# Shaping a nanobody against a DUF503 domain-containing protein

The surface covered by the binder is a stretch of β-strand, the neighboring loops and part of a helix, with charged and hydrophobic side chains close together. It belongs to a DUF503 domain-containing protein from Planctomycetota, and the binder is a nanobody (VHH).

Target sequence: MVVGVLRIRLGVFEALSLKDKRRVVKSLKDRLAARHNISIAEVDDLDHRQAATLAMAMVANQARYVEGALSKIVDEVRATASASLLDYEIELL

Starting nanobody: QVQLVETGGGLVQPGGSLRLSCTASGFTFSKYSVTWYRQAPGKQRELVAVIIGDGDRTNYTDSVRGRFTISRDNTKNMVYLQMNSLKPEDTAVYYCNVESSGSWGQGTQVTVSS

Computed backbone of the complex, before any changes:
């Protein structure tokens, strides 16, 4: 059993308000949750107008599969137009 | 581990210009996002600019838009922040960060004062 955690930091540079940032972040969260077998939440920068930290987790049988699946999510976030991927970290438990 | 080095800071008068450089050793960052942050004493670190990986897509915080330009030279593995029309409120230590690096450099001090 392998649990993988992906933490990402996003910049929403064009957000005009905290509410606007949260709308963009929620849209991304919902898309990732719909396309991947993960549990995902905003876990830091909750009150920052232009930044957000998302964390997500998955469980599988093999470390290589978990690393590959989380890396694919990173690539999808990097390609997202509505928010900028600033940083990420993958940890296997 | 990736090592990040910021250079190009200094003391300038209001309205002046500086170009900051970010280089990374042991890491080819042409396909990764590079972000400039800044931190003034007693304040939290804030976003300044980002250049998104492999493309030229860039973004800026409102207070610097139109004055600062982030760019990348992949042949030298360098990212730059050209800062024009500098104001006293731009005074801070400037840091670059590369996605997935987990590392921060020492930063480079920018002081805008008459």

On the target, the strands contribute R9 and S84 through Y88, the helix R78, and the loops F13, E14, R49, Q50, T80, A81 and A83. Numbering runs sequentially along each chain and follows no antibody scheme.

Every structure and every change in binding described here is a prediction, not a measurement. Each mutant is built from and compared with the template, meaning the best design so far. Replacements are always in the binder. The starting nanobody has no reliable modelled position on the target, so we begin without contacts to reason from.

## 1. I52L

This replacement exchanges a CDR2 isoleucine, which has no assignable partner, for its isomer. The predicted verdict on I52L is essentially unchanged binding. The pose remains uncertain, and moving a branch point is probably too small a change to settle it. The template stays.

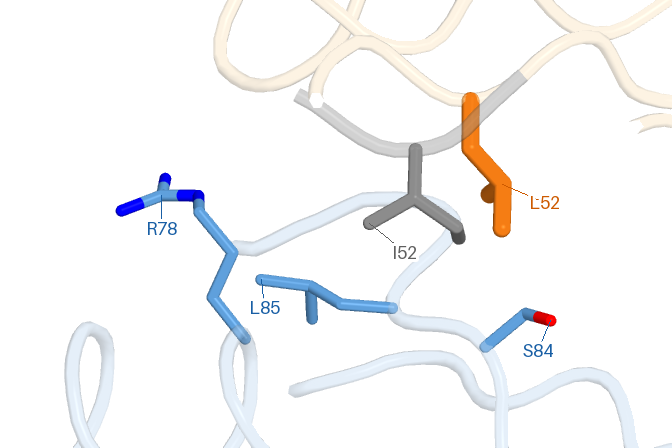
I52L near target R78, S84 and L85, with the old side chain in gray, the new one in orange and target residues in blue. Only one of the repeated predictions is pictured each time, with dashes for its possible hydrogen bonds; a bond that most other predictions lack is treated as absent in the text.

## 2. V50Y

V50, also in CDR2 and without known contacts, becomes a large aromatic residue. As a result of V50Y, predicted affinity toward the target is lost. Tyrosine may be too bulky here, but the mutant has no dependable pose in which to check that idea.

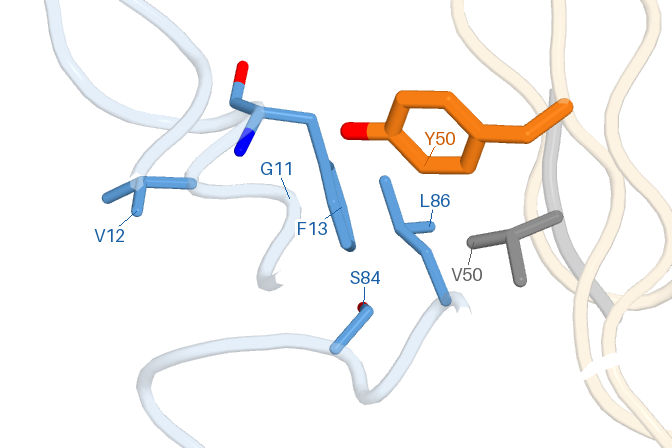
V50Y with target G11, V12, F13, S84 and L86.

## 3. T35I

In CDR1, T35 trades its hydroxyl for more hydrocarbon; what it touches is unknown. In silico, T35I should lower affinity for the target. The mutant is no easier to place than the template, so contacts offer no explanation.

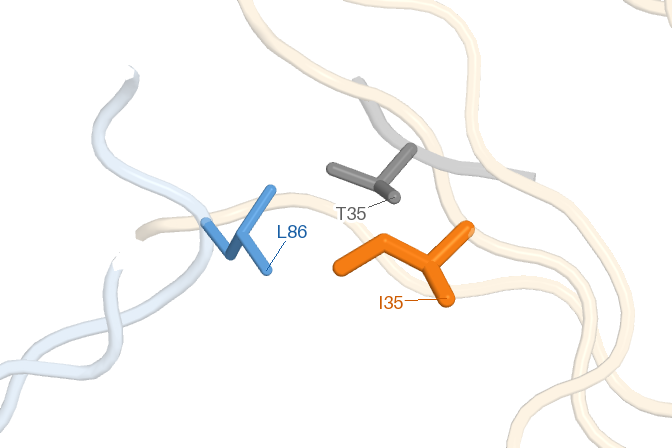
T35I beside target L86.

## 4. N97D

N97, at the base of CDR3, has no established partner, and aspartate keeps its shape while adding a negative charge. N97D is predicted to disfavor binding to the target. The charge or the lost amide donor could be responsible, though the complex is too uncertain to say.

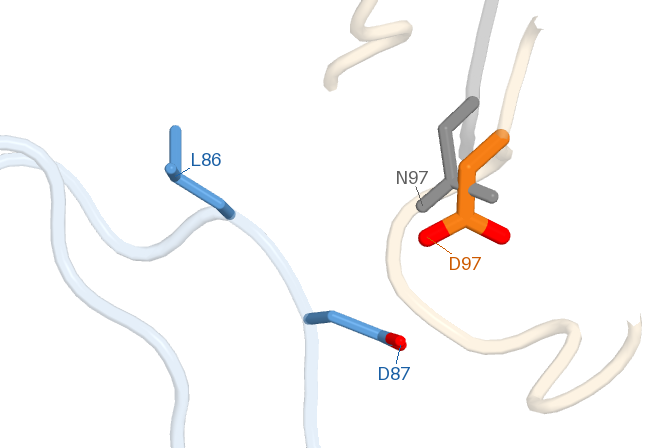
N97D with target L86 and D87.

## 5. K31Y+E99Y

Two charged residues without defined contacts, K31 in CDR1 and E99 in CDR3, both become tyrosine. The predicted outcome for binding is a decline. Tyrosine is common in antibody interfaces, yet these two produce no settled pose, and their effects cannot be separated here.

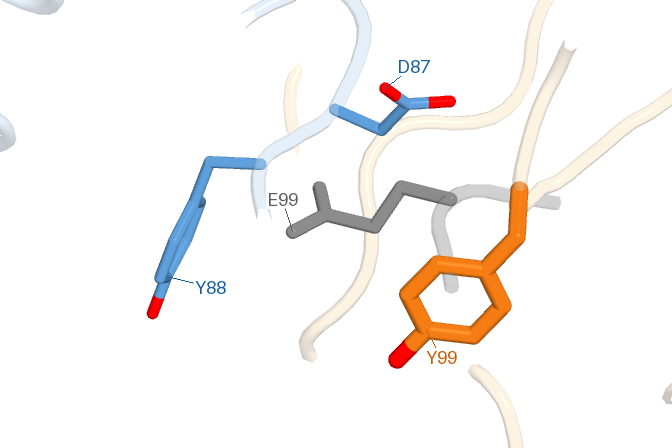
E99Y near target D87 and Y88, with the old binder laid onto the new pose.

## 6. V50L+R57I+S100I

This mutant adds hydrophobic character at V50 and R57 in CDR2 and at S100 in CDR3, none of which has a known partner yet. The computed verdict on V50L+R57I+S100I is reduced binding. No trustworthy interface emerges, and no single replacement can be blamed.

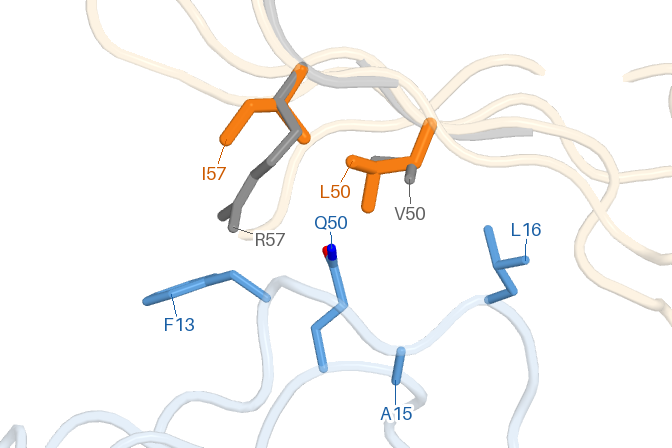
V50L and R57I near target F13, A15, L16 and Q50, with the old binder laid onto the new pose.

## 7. E99Y

The CDR3 replacement from mutant 5 now appears alone, with the contacts of E99 still undefined. As a result of E99Y, modelled affinity drops. The pose is again unresolved, but we learn that this replacement is unfavorable even without K31Y. The starting nanobody is still the template.

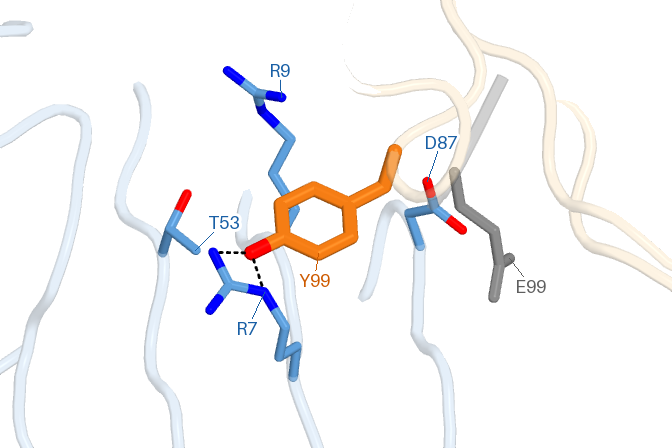
E99Y near target R7, R9, T53 and D87, with the old binder laid onto the new pose.

## 8. S100G

S100 in CDR3, which has no assignable contact, loses its side chain altogether. In silico, S100G should raise affinity for the target, and this mutant becomes the template.

The nanobody now takes up a credible pose, in which the backbone of G100 forms a hydrogen bond with target D87. Glycine reaches backbone angles that other residues find costly and needs little room. Either property may let the loop approach the target strand.

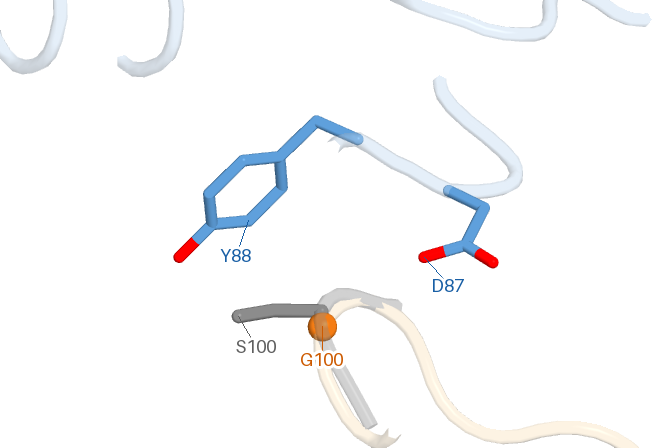
S100G with target D87 and Y88.

## 9. S33D+V50T+N59D

In the new template, S33 of CDR1 is hydrogen-bonded to the backbone of target L85. In CDR2, V50 rests against target F13 and L86, and N59 also lies against F13. S33D+V50T+N59D is predicted to disfavor binding strongly.

The defined pose disappears. Plausibly, threonine and aspartate are too polar for the hydrophobic patch, while D33 cannot donate a side-chain hydrogen bond to a backbone carbonyl. Any of the three could dominate.

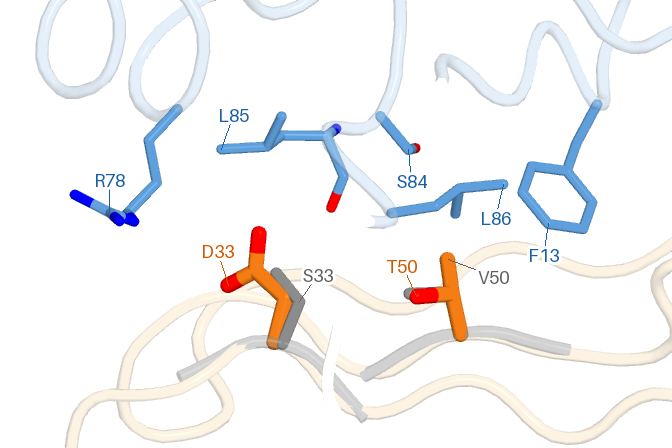
S33D and V50T, laid onto the earlier design's pose, with target F13, R78, S84, L85 and L86.

## 10. I52M+R57S

Two changes are made to CDR2: I52M+R57S. I52 sits against target S84, and R57 makes hydrogen bonds to the backbone of target R78 and T80. The predicted outcome is a decline in binding.

The mutant can no longer be placed reliably. Serine is probably too short to reach the backbone groups that arginine engages, although methionine may share the responsibility.

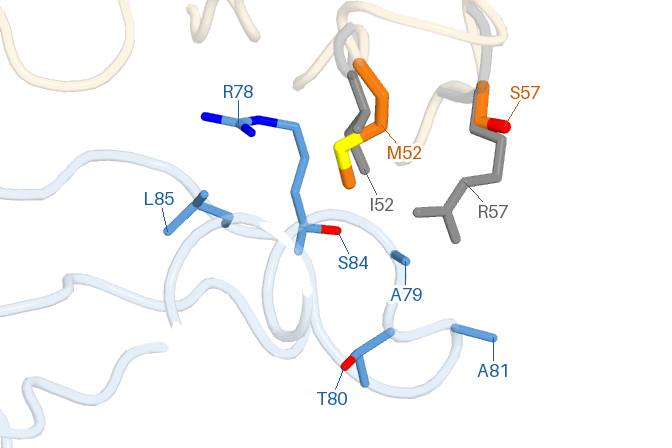
I52M and R57S, laid onto the earlier design's pose, with target R78, A79, T80, A81, S84 and L85.

## 11. R57L+G100L

Leucine replaces both R57, the link to the backbone of target R78 and T80, and G100, the link to target D87. The predicted verdict on R57L+G100L is greatly reduced binding.

No convincing arrangement survives. A leucine side chain cannot form hydrogen bonds, and at position 100 it likely takes away the room or flexibility that glycine provides.

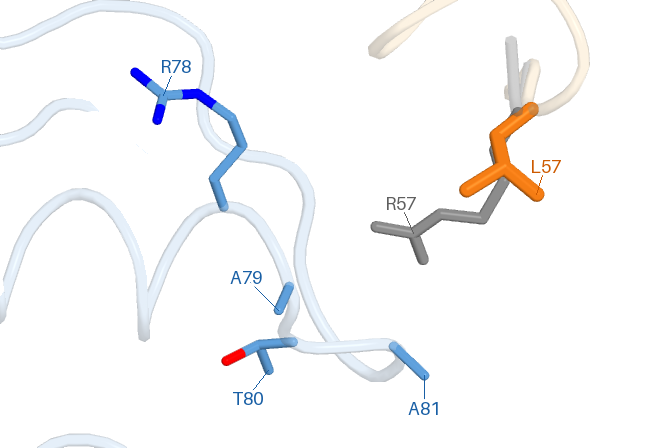
R57L, laid onto the earlier design's pose, with target R78, A79, T80 and A81.

## 12. S101D

S101 in CDR3 only grazes target D87. As a result of S101D, affinity is expected to fall, and the pose becomes uncertain. A reasonable inference is repulsion between the new carboxylate and D87, which would show how even a peripheral position can matter through its charge.

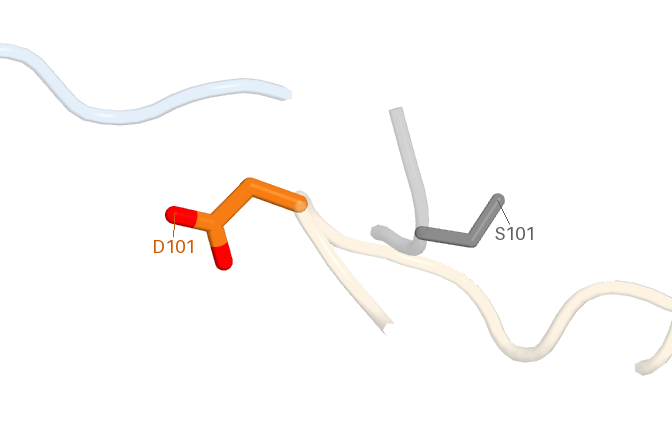
S101D, with no target residue close enough to be drawn.

## 13. K31W+S33L+E99H

In CDR1, K31 brushes target R78 and S33 bonds to the backbone of target L85. In CDR3, E99 forms a salt bridge with R78 and leans on target Y88. In silico, K31W+S33L+E99H should lower affinity sharply.

The interface is no longer well defined. Leucine removes a hydrogen-bonding group and histidine removes the negative charge facing R78, both plausible causes. The part played by tryptophan is unknown.

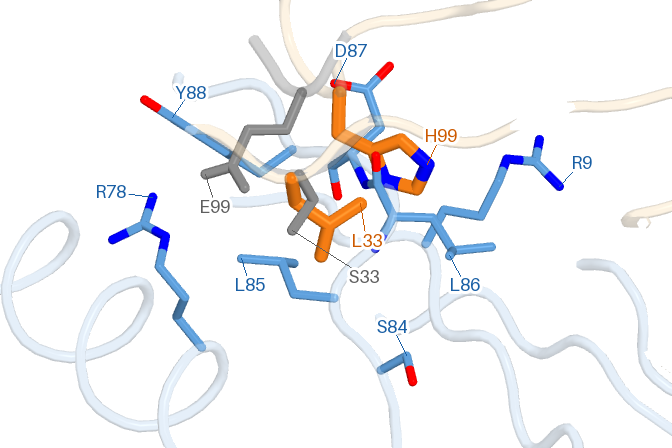
E99H and S33L, laid onto the earlier design's pose, with target R9, R78, S84, L85, L86, D87 and Y88.

## 14. Y32K+S33N

These replacements are neighbors in CDR1. Y32 has no persistent contact with the target, while S33 holds the backbone of target L85. Y32K+S33N is predicted to favor binding, and both replacements pass into the template.

N33 keeps the hydrogen bond to L85, and K32 has no lasting partner. Asparagine, like serine, can donate a hydrogen bond, which may be why it fits. Elsewhere, I52 eases away from target S84, R57 loses its bond to target T80, and E99 leaves target Y88. The contacts therefore do not explain the gain, and neither replacement can claim it alone.

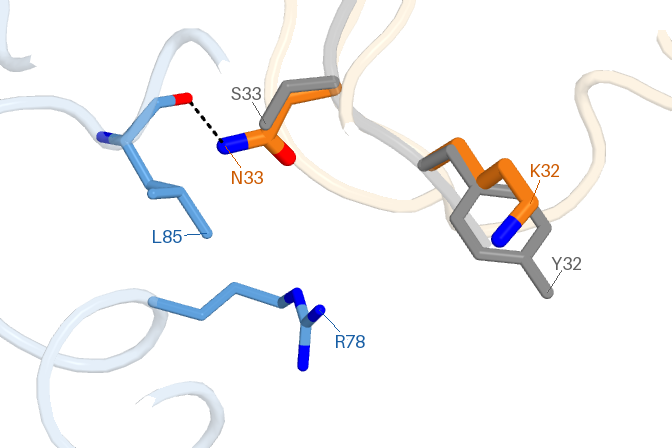
S33N and Y32K with target R78 and L85.

## 15. N59F+E99G

The binder receives N59F+E99G. N59 lies against target F13, and E99 pairs with target R78. The predicted outcome for binding is a steep decline.

The nanobody loses its clear placement. Glycine cannot maintain the salt bridge, and phenylalanine may crowd F13 instead of stacking with it. Whatever an aromatic pairing might offer, it does not rescue this combination.

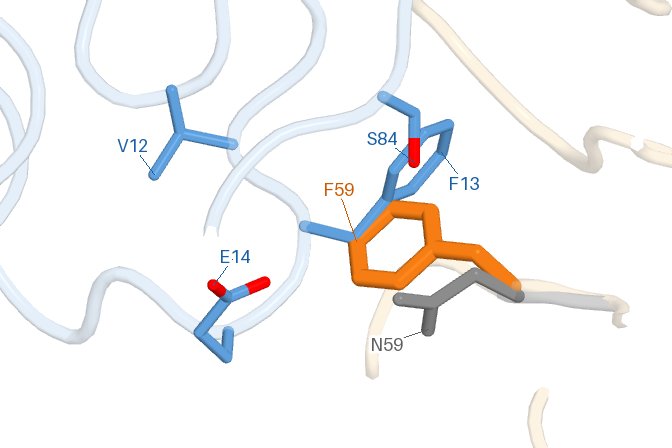
N59F, laid onto the earlier design's pose, with target V12, F13, E14 and S84.

## 16. T35K+R57Y+V98L

T35 nestles against target L86. R57 now only skims target T80 and A81, and V98 in CDR3 makes slight contact with target L86 and D87. The computed verdict on T35K+R57Y+V98L is much weaker binding.

The pose is lost. A long, charged lysine seems poorly suited to the space beside L86, but the other two replacements could also contribute.

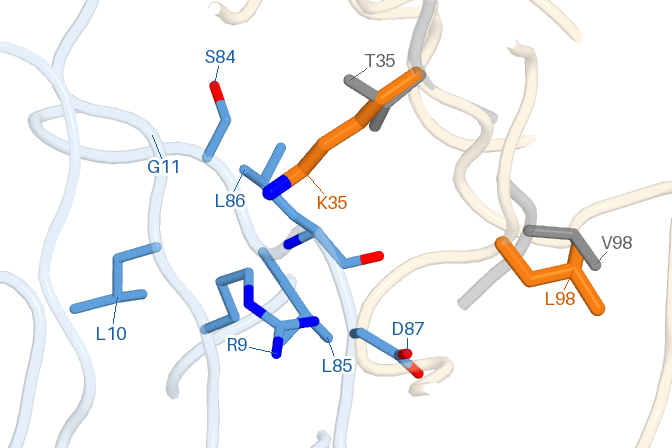
T35K and V98L, laid onto the earlier design's pose, with target R9, L10, G11, S84, L85, L86 and D87.

## 17. T35I+V98W+G100L

Three residues along the target strand grow larger: T35 against L86, V98 at the fringe of L86 and D87, and G100, bonded to D87. As a result of T35I+V98W+G100L, a great deal of predicted affinity is lost.

The mutant has no reliable pose, possibly because the added bulk keeps it off the strand. This agrees with the earlier results for T35I and for the other mutant carrying G100L, without isolating a cause.

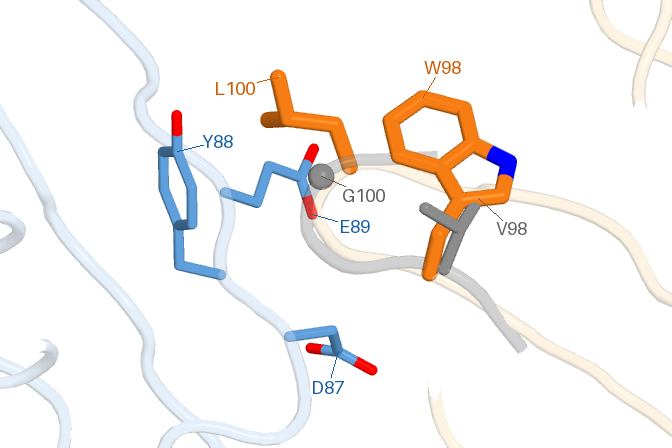
G100L and V98W with target D87, Y88 and E89.

## 18. K31S+I52T+S101H

In this template, K31 has no consistent target contact, I52 lightly touches target S84, and S101 lightly touches target D87. In silico, K31S+I52T+S101H should raise affinity substantially, and the mutant becomes the template.

The new residues do little directly: S31 and T52 have no stable partners, and H101 only grazes D87. However, R57 regains its hydrogen bond to the backbone of target T80, and E99 again rests on target Y88. The replacements may help the loops settle so that existing residues engage better, but the credit belongs to the set.

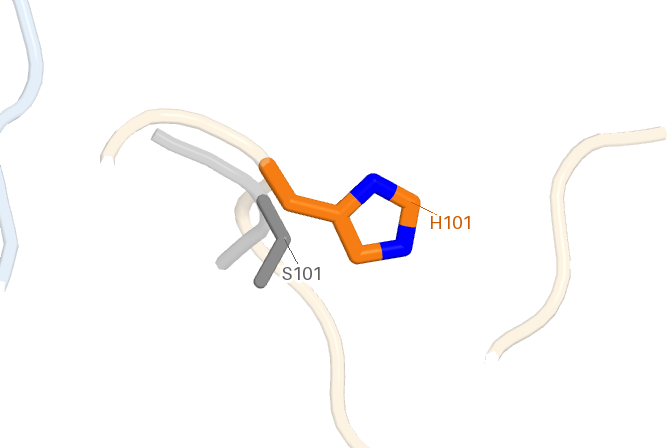
S101H, with no target residue close enough to be drawn.

## What this target wants from a binder

Mutant 18 is the best design overall. It carries K31S+Y32K+S33N+I52T+S100G+S101H, has a confidently modelled interface, and is predicted to bind far better than the starting nanobody.

Final sequence: QVQLVETGGGLVQPGGSLRLSCTASGFTFSSKNVTWYRQAPGKQRELVAVITGDGDRTNYTDSVRGRFTISRDNTKNMVYLQMNSLKPEDTAVYYCNVEGHGSWGQGTQVTVSS

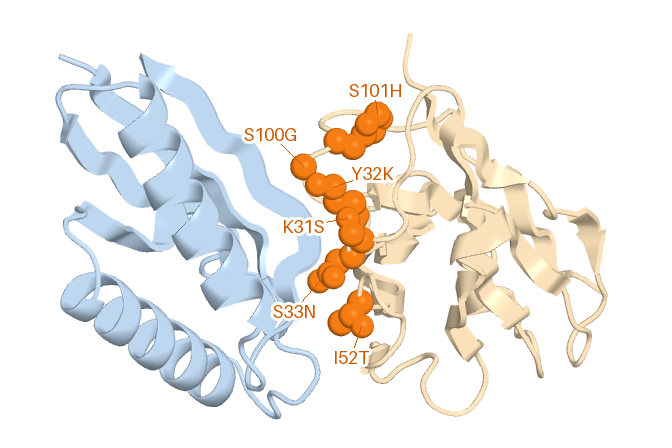
The whole final complex, with the target in pale blue, the binder in pale orange and side chains that differ from the start as orange spheres.

The predictions favor modest side chains over the hydrophobic patch of target F13 and L86. Binder V50 and framework L47 cover both residues, with T35 against L86 and N59 against F13.

Around this patch they favor specific polar partners. Binder position 33 suits a small hydrogen-bond donor, serine or asparagine, for the backbone of target L85. Position 57 suits arginine, which reaches the backbone of target R78 and T80. Position 99 suits glutamate, which pairs with R78 and lies against target Y88. At position 100, glycine is preferred, bonding through its backbone to target D87; it is the only replacement shown to improve predicted binding by itself.

The framework also takes part, although these positions are never varied. Binder T61 forms a hydrogen bond with target Q50, D62 a salt bridge with target R49, and R65 a hydrogen bond with the backbone of target F13.

The predictions argue against enlarging binder positions 35, 50, 98 and 100, giving up R57 or E99, and placing a negative charge at 97 or 101. Several of these warnings rest on combined replacements and are correspondingly tentative. The outlying positions 31, 32 and 52 appear to leave more freedom, and the predictions favor changes there that leave the central contacts intact.